# Shaping a minibinder for ribosomal protein uS9

The binder covers a patch of β-strands and neighboring loops on small ribosomal subunit protein uS9 from Blochmanniella pennsylvanica. Aromatic side chains fill the middle of this surface, with charged and polar groups around them. All structures and binding effects described here come from computation, not experiment.

Target sequence: MNLNQYYGTGRRKTASARVFIKSGISNGRVIINKRTLDQYFPRNNTQSIIIRPLKITNLLDKLDIYITVKGGGISGQAGAICHGMTRALLQYDEKLRGVLRSVGLVTRDSREVERKKVGLRKARRRPQFSKR

Starting binder, 72 residues: HHLTPEERAALREYLAYLQKRLADARDVIAELEVAGANGELSPEDFARDMKFFLEIRSSVIGAIREVKRMLQ

Folding the sequences together gives this model.
């Protein structure tokens, strides 16, 4: 368990995203549904939503990221990706939680997520054995 | 060497997370293989993307085996 790989899922409305992250040797590549970020979301405002978690944490161009996204429209998909990216980054480094919360990417509580029964709390999914 | 009930429950949840991650990675690998066969990806993009996911698959399989060993 030492290849520096992280994974998060995100949802917004009917859109869902899977975000796979590798660190280490990286060219900052972001692929969405087999296309580059520019190809999949050509509009700059949509791209800004997706890369915002990376910019706030100073990780832009330091990670290789592969994303699959389904359902919803463009804004819903961008939101789902941003949500999944944020959750994957928290697995990468829990210390990022404060920075991500300060800009509204992580809520203080899990009101909607727990009400919808999307999954269990993340702390129970990551036992201390996964830390080095 | 004996797991507490809390530790065992946490490992089982982590195992479920790893199994979902593996299933999701396998789905992407299958999609890439189809796209490559249909000519929807350049040979360079196919090789690069496949390498990315094959490495994830291998790593997650190894992690699953480690967690299963800890649970037994």
């Amino acid at each position: 368990m030492n290849l520096n790989q992280y994974y998060g899922t995100g949802r917004r409305k009917t859109a869902s995203a899977r975000v796979f992250i590798k660190s280490g040797i990286s060219n900052g590549r972001v692929i969405i549904n087999k296309r580059t970020l520019d190809q999949y979301f050509p509009r700059n405002n949509t791209q800004s939503i997706i890369i915002r978690p990376l910019k706030i944490t100073n990780l832009l161009d330091k990670l290789d990221i592969y994303i699959t996204v389904k359902g919803g429209g463009i804004s819903g998909q961008a939101g789902a990706i941003c949500h999944g990216m944020t959750r994957a980054l928290l697995q990468y480094d829990e210390k990022l939680r404060g920075v991500l919360r300060s800009v509204g990417l992580v809520t203080r509580d899990s009101r909607e997520v727990e009400r919808k029964k999307v999954g269990l709390r993340k702390a129970r999914r990551r036992p201390q054995f996964s830390k080095r | 060497h004996h797991l507490t009930p809390e530790e065992r429950a946490a490992l089982r949840e982590y195992l479920a997370y790893l199994q979902k991650r593996l299933a999701d990675a396998r789905d992407v690998i299958a999609e890439l293989e189809v796209a490559g066969a249909n000519g929807e990806l350049s040979p360079e993009d196919f090789a690069r993307d496949m390498k990315f996911f094959l490495e994830i698959r291998s790593s997650v399989i190894g992690a699953i085996r480690e967690v299963k060993r800890m649970l037994q």

Initially, the binder's first helix runs past target Tyr7, Arg18 and Phe20, while its second covers target Gln5, Phe20, Lys22 and Tyr66. Each step mutates the current lead, the best design so far, and is compared with it. Residues belong to the binder unless labelled as the target's.

## Along both helices

Step 1. What does Leu32Thr/Ile56Lys do?

Prediction: The design is predicted to bind more weakly, with no reliable pose. In the lead, Leu32 rests on target Lys34, and Ile56 on target Gln5, Phe20 and Lys22. Placing a lysine beside target Lys22 may replace nonpolar packing with repulsion.

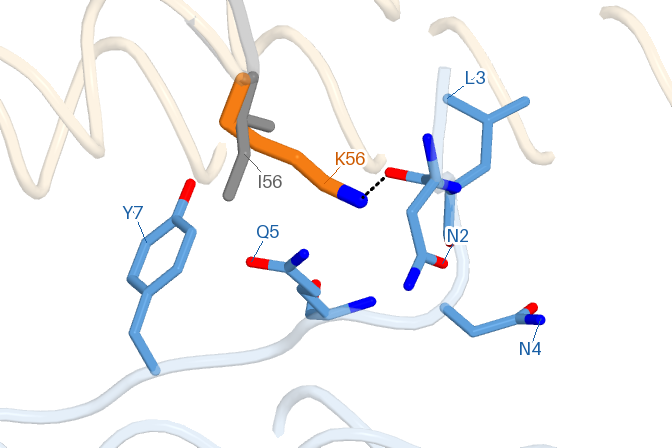
Ile56Lys with target Leu3, Gln5 and Tyr7; the old side chain is gray, the new one orange and target residues blue. These views use one predicted model apiece and draw its polar contacts as dashes; the text follows the consensus of the predictions, so the two can differ.

Step 2. How does Arg21Gly/Asp24Tyr/Asp49Phe fare?

Prediction: Predicted affinity decreases, and the binder's placement is uncertain. Asp24 normally hydrogen-bonds to target Tyr7 and forms a salt bridge with target Arg18. Tyrosine lacks that charge, and glycine cannot copy Arg21's packing against target Tyr6 and Tyr7, so either loss could contribute.

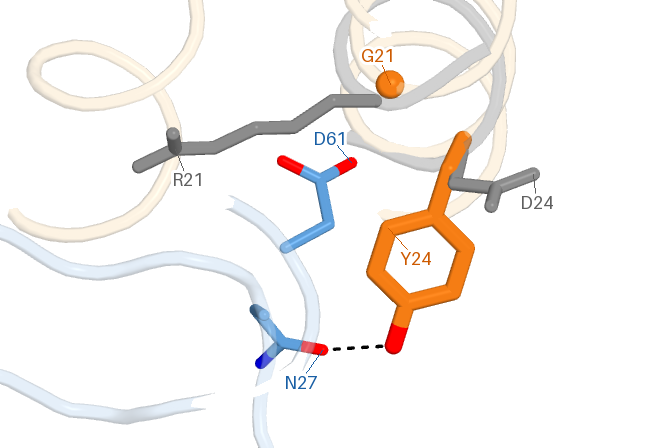
Asp24Tyr and Arg21Gly with target Asn27 and Asp61, the old binder overlaid on the new pose.

Step 3. What follows from Tyr17Arg/Ala25Trp?

Prediction: The pair is computed to be unfavorable, with no dependable pose. It removes the tyrosine that hydrogen-bonds to target Gln91 and the backbone of target Tyr7. Ala25 just grazes target Phe20, where tryptophan may not fit.

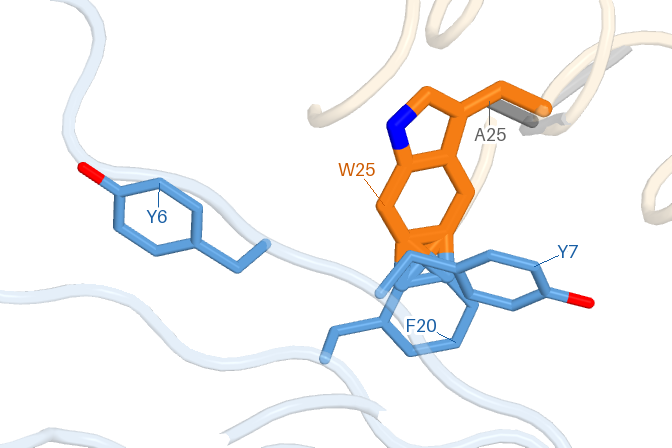
Ala25Trp with target Tyr6, Tyr7 and Phe20.

Step 4. What is the effect of Val34Ala/Ser59Gly?

Prediction: This design is predicted to bind much more tightly and becomes the current lead. Position 34 makes no lasting target contact before or after, and Gly59 gives up serine's hydrogen bond to target Gln5. The binder shifts, and target Gln5 now hydrogen-bonds with Arg21 and the backbone of Ile56. Trimming the serine may permit this rearrangement, though neither mutation is tested alone.

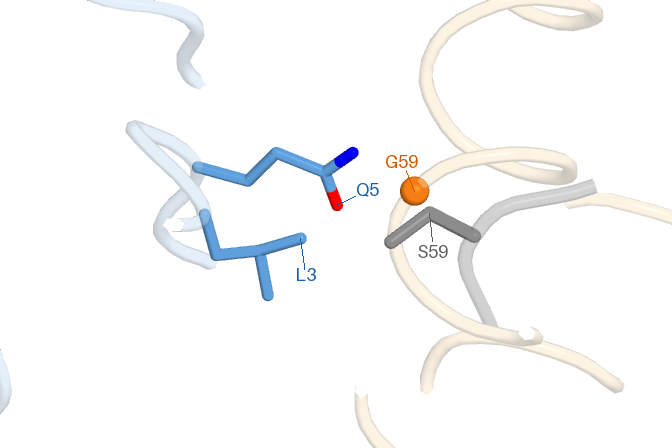
Ser59Gly with target Leu3 and Gln5.

## The rim and its neighbors

Step 5. What happens with His1Ile/Leu41Trp/Phe52Leu?

Prediction: Predicted binding is much weaker, and no clear pose emerges. In the lead, loop residues His1 and Leu41 lie by target Val103 and Lys34, respectively, while Phe52 nestles among target Phe20, Lys22, Asp64 and Tyr66. Leucine may fill that space less well than a flat ring.

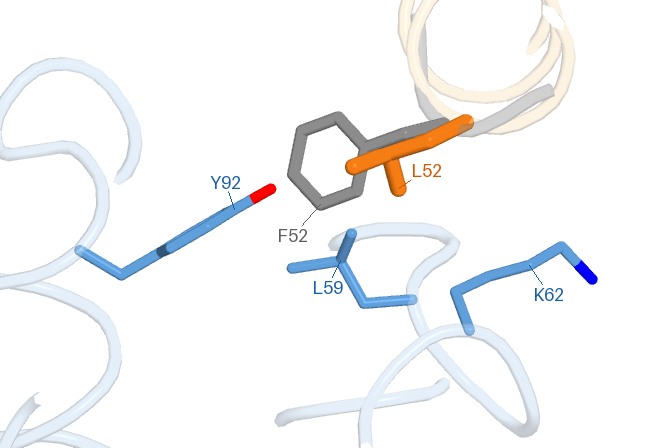
Phe52Leu with target Leu59, Lys62 and Tyr92, the old binder overlaid on the new pose.

Step 6. How does Ala10Glu/Lys20Arg affect binding?

Prediction: Predicted affinity decreases sharply. Position 10 moves from target Val99 to target Glu114, Arg115 and Lys116, while Arg20 approaches the like charges of target Arg11 and Arg18. Asp27 loses its salt bridge to target Arg18, and Val28 leaves target Phe20 and Thr68. Repulsion and lost central packing probably outweigh the new rim contacts.

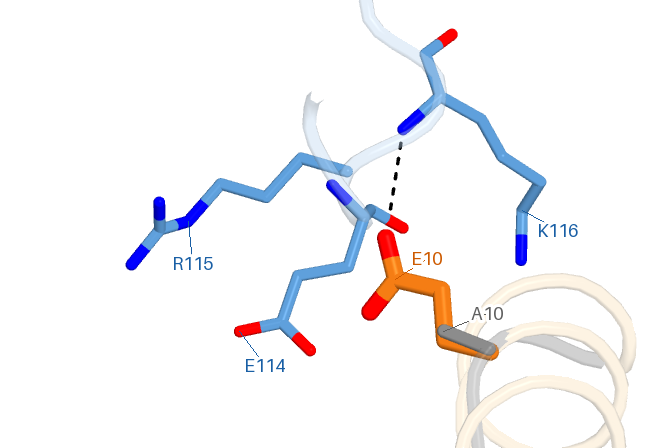
Ala10Glu with target Glu114, Arg115 and Lys116.

Step 7. What comes of Glu7Trp/Ala35Asp?

Prediction: The design is predicted to bind far worse. Trp7 trades a hydrogen bond to target Ser102 for broad packing nearby, and Asp35 forms a salt bridge with target Lys34. However, Glu31 loses its salt bridge to target Arg18, and Ile56 its backbone hydrogen bond to target Gln5. These central contacts may matter more.

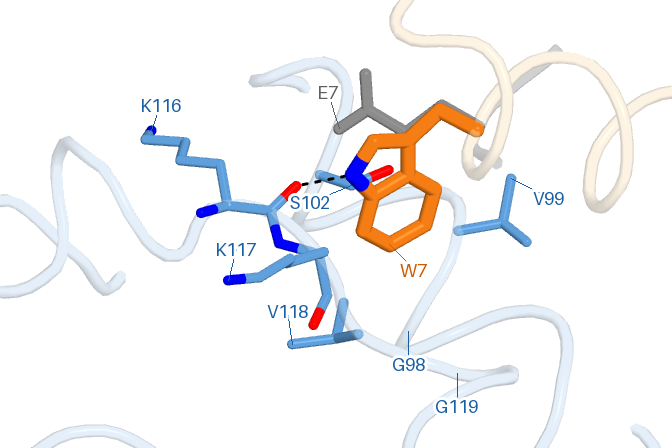
Glu7Trp with target Val99, Ser102 and Lys116.

Step 8. What does Ala25Ile/Val28Met/Ala63Trp do?

Prediction: Predicted binding is weaker. Ile25 presses on target Phe20, Met28 keeps valine's partners, and Trp63 reaches beyond target Leu3 to target Asn2 and Gln5. The extra bulk may drive the accompanying shift, which breaks Tyr17's hydrogen bond to target Tyr7 and Glu31's salt bridge to target Arg18.

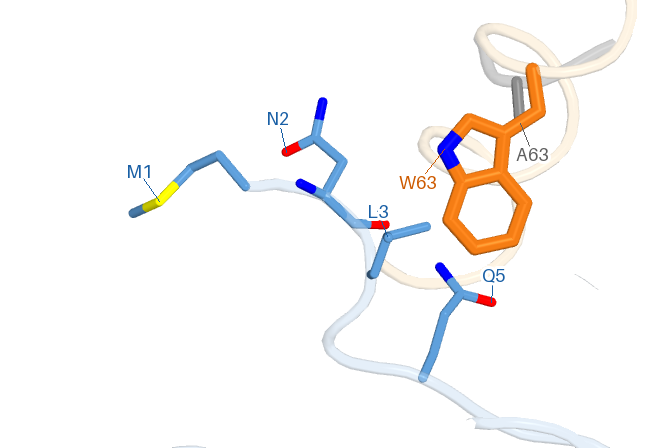
Ala63Trp with target Asn2, Leu3 and Gln5.

## Around target Arg18 and Phe20

Step 9. How does Tyr17Val/Asp24Val/Phe52Asp fare?

Prediction: The combination is computed to be highly unfavorable, leaving the pose unresolved. Valine side chains cannot replace the hydrogen bonds from Tyr17 and Asp24 to target Tyr7. Asp52 would also put a negative charge near target Asp64, where a ring normally sits.

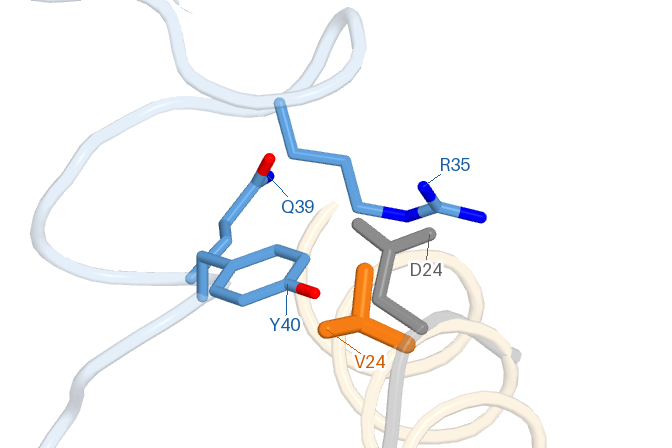
Asp24Val with target Arg35, Gln39 and Tyr40, the old binder overlaid on the new pose.

Step 10. What about Ala25Asp/Phe52Tyr?

Prediction: The design is predicted to bind much more weakly and cannot be placed reliably. Both positions face target Phe20 in the lead. Burying a carboxylate or hydroxyl without a partner is costly, which may apply to either mutation.

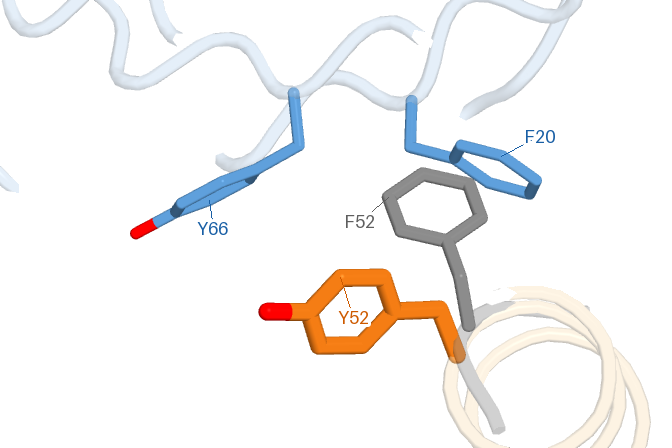
Phe52Tyr with target Phe20 and Tyr66.

Step 11. What follows from Leu18Tyr/Ile56Asp?

Prediction: Predicted affinity decreases greatly. Tyr18 makes fuller contact with target Leu3, but Asp56 lies against target Phe20 without forming a salt bridge to target Lys22. The pose shifts, breaking hydrogen bonds from Arg21 to target Gln5 and from Asp49 to target Tyr66. As in step 1, position 56 may tolerate charge poorly.

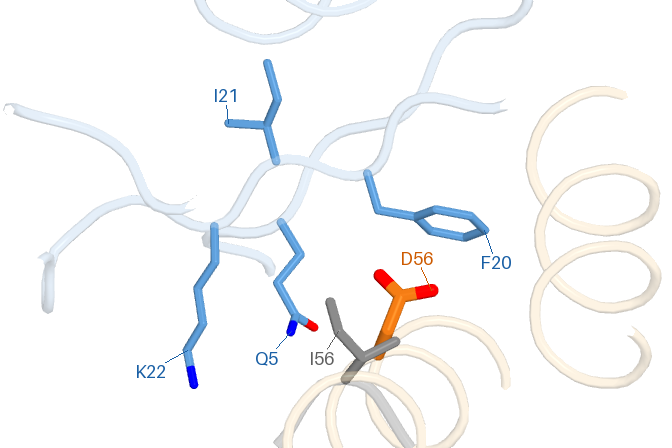
Ile56Asp with target Gln5, Phe20 and Lys22.

Step 12. What is the effect of Asp27Gln/Arg48Gln?

Prediction: Predicted binding is far weaker, with no trustworthy pose. Arg48 only brushes target Ile31 in the lead, whereas Asp27 pairs with target Arg18. Losing that salt bridge to a neutral amide is a plausible cause, though it is not isolated.

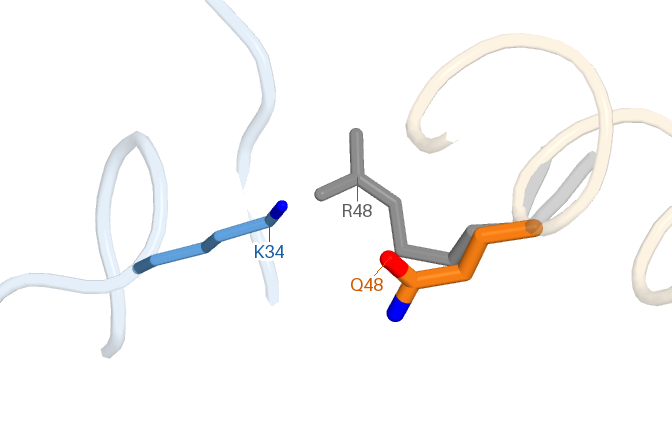
Arg48Gln with target Lys34.

Step 13. What happens with Val28Gln/Phe53Trp/Ala63Met?

Prediction: The design is predicted to bind much worse, and its position is unclear. In the lead, Val28 meets target Phe20 and Thr68, Phe53 meets target Phe20 and Tyr66, and Ala63 meets target Leu3. Added polarity at 28 or bulk at any of them could disturb this fit.

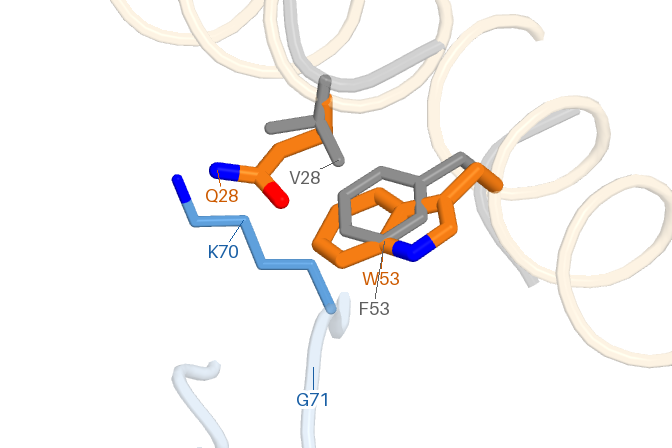
Phe53Trp and Val28Gln with target Lys70 and Gly71, the old binder overlaid on the new pose.

## From target Tyr7 across to Tyr66

Step 14. What does Ala16Glu/Arg21Gln/Arg48Glu do?

Prediction: These mutations are computed to be strongly unfavorable and give no reliable pose. Ala16 and Arg48 have little contact with the target in the lead, but Arg21 hydrogen-bonds to target Gln5 and leans on target Tyr7. The shorter glutamine may pack less well, and the binder's more negative charge could also matter.

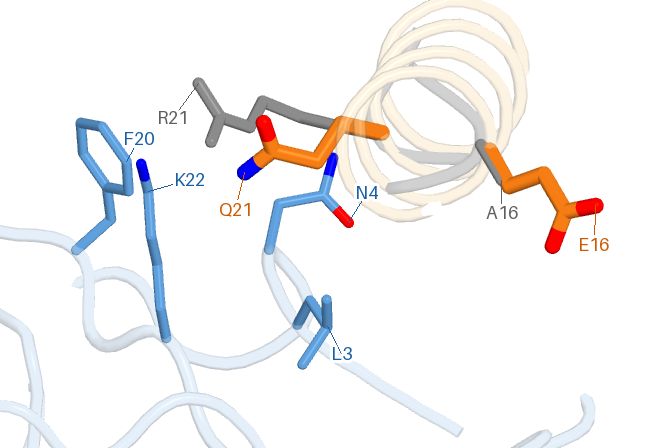
Arg21Gln and Ala16Glu with target Leu3, Asn4, Phe20 and Lys22.

Step 15. How does Tyr17His/Asp49Ile fare?

Prediction: Predicted affinity increases, making this the current lead. The pose shifts, and His17 keeps none of tyrosine's contacts with target Tyr7 and Gln91. Ile49 stays against target Tyr66 without aspartate's hydrogen bond. A nonpolar neighbor may suit that ring, but the contacts alone do not explain the gain.

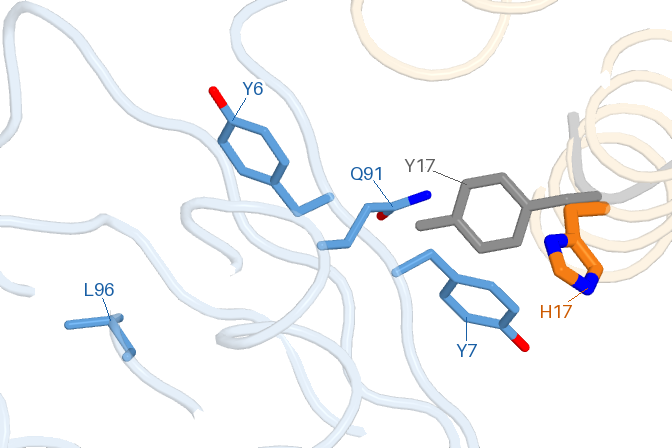
Tyr17His with target Tyr6, Tyr7 and Gln91.

Step 16. What comes of Ala10Glu/His17Tyr?

Prediction: The design is predicted to bind worse. Tyr17 recovers its contacts with target Tyr7 and Gln91, while Glu10 finds no steady partner. Elsewhere, Ala25 leaves target Phe20 and Glu13 nears the like charge of target Glu114, which may offset the recovery.

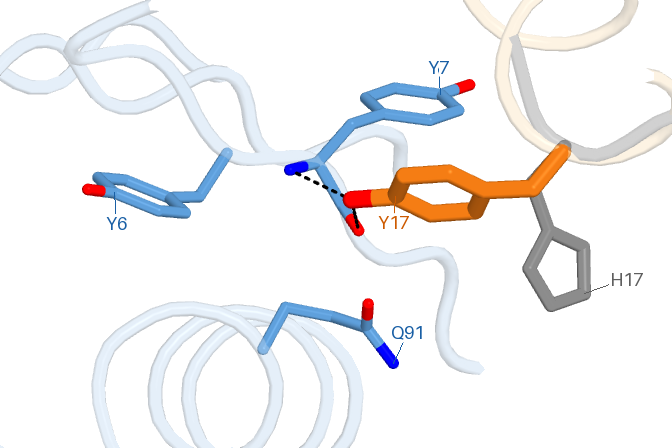
His17Tyr with target Tyr6, Tyr7 and Gln91.

Step 17. What about Ala25Leu/Asp27Val/Phe52Leu?

Prediction: Predicted binding is much weaker, with the pose in doubt. Ala25 and Phe52 both rest on target Phe20 in the lead, so leucine may crowd one site and underfill the other. Val27 also cannot form a salt bridge with target Arg18.

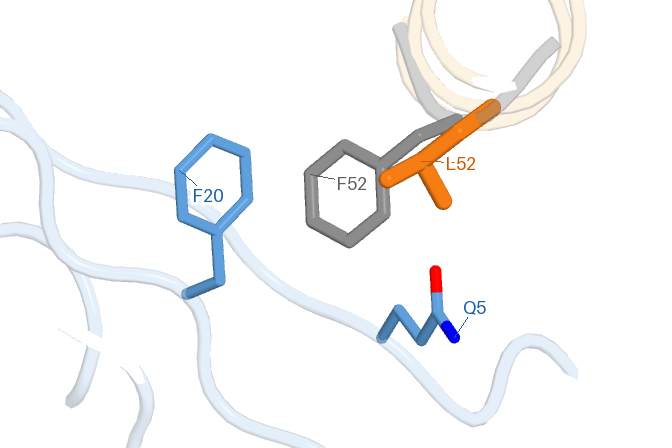
Phe52Leu with target Gln5 and Phe20.

Step 18. How does Arg21Thr/Phe53Leu/Gly59Ile affect binding?

Prediction: Predicted affinity is about the same, so the lead stays. Thr21 retains only target Tyr7 as a partner, and Leu53 only target Tyr66. In the shifted pose, Ile59 meets target Gln5 and Glu13 forms a salt bridge with target Arg125, perhaps balancing the losses.

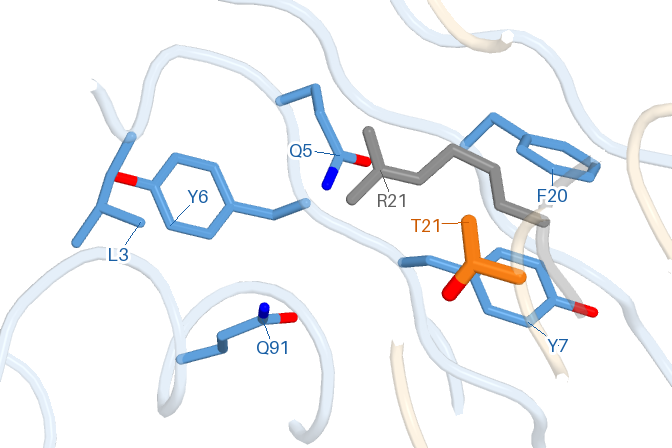
Arg21Thr with target Gln5, Tyr6 and Tyr7.

Step 19. What happens with Ala10Glu/His17Tyr/Arg21Met?

Prediction: The design is predicted to bind more tightly and becomes the current lead. As the pose shifts, Glu10 reaches target Lys116 and Tyr17 again hydrogen-bonds to the backbone of target Tyr7. Met21 lacks arginine's hydrogen bond but lies along target Gln5, Tyr6 and Tyr7. Only Arg21Met separates this design from step 16, so it earns the credit in this background, probably because a flexible, uncharged chain suits that stretch of strand.

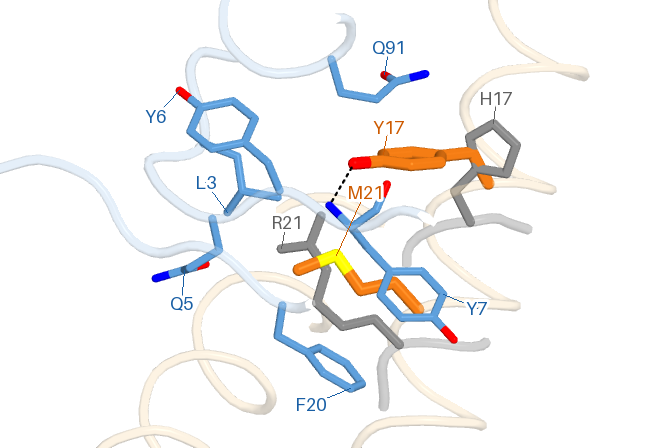
Arg21Met and His17Tyr with target Gln5, Tyr6, Tyr7 and Gln91.

## The whole interface

The best design overall comes from step 19. It carries Ala10Glu/Arg21Met/Val34Ala/Asp49Ile/Ser59Gly and is predicted to bind much more tightly than the starting binder, with a confidently modelled interface.

Final sequence: HHLTPEERAELREYLAYLQKMLADARDVIAELEAAGANGELSPEDFARIMKFFLEIRSGVIGAIREVKRMLQ

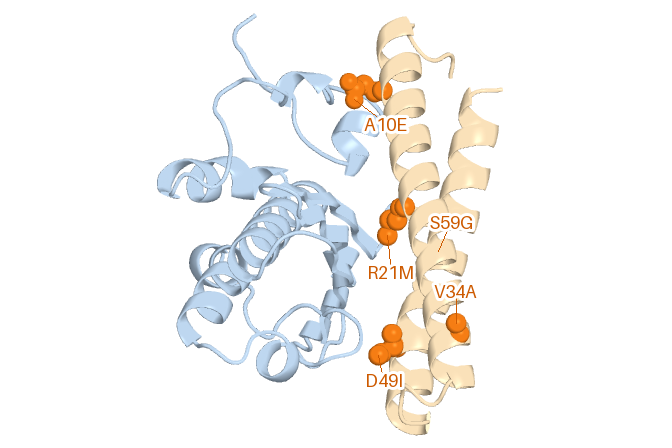
The final complex, with the target pale blue, the binder pale orange and side chains that differ from the start as orange spheres.

The predictions favor a nonpolar center over target Phe20 and Tyr66: small Ala25, branched Val28, Ile49 and Ile56, and aromatic Phe52 and Phe53. Every design that replaces Phe52 is predicted to bind far worse, whereas leucine at 53 is tolerated in one combination. Because the mutations come in groups, most single-position preferences remain inferences.

Beside target Tyr7, the predictions favor methionine at 21, accompanied by hydrogen bonds from Asp24 and Tyr17, although that tyrosine is not indispensable. They also favor keeping acidic side chains near target Arg18: Asp24, Asp27 and Glu31, the last of which supplies the salt bridge in the final model. Near target Gln5, glycine at 59 is favored together with alanine at 34.

The changes to avoid, by these predictions, are charge at 56, larger side chains at 25 and 28, loss of the acids at 24 and 27, and rim contacts gained at the expense of the center.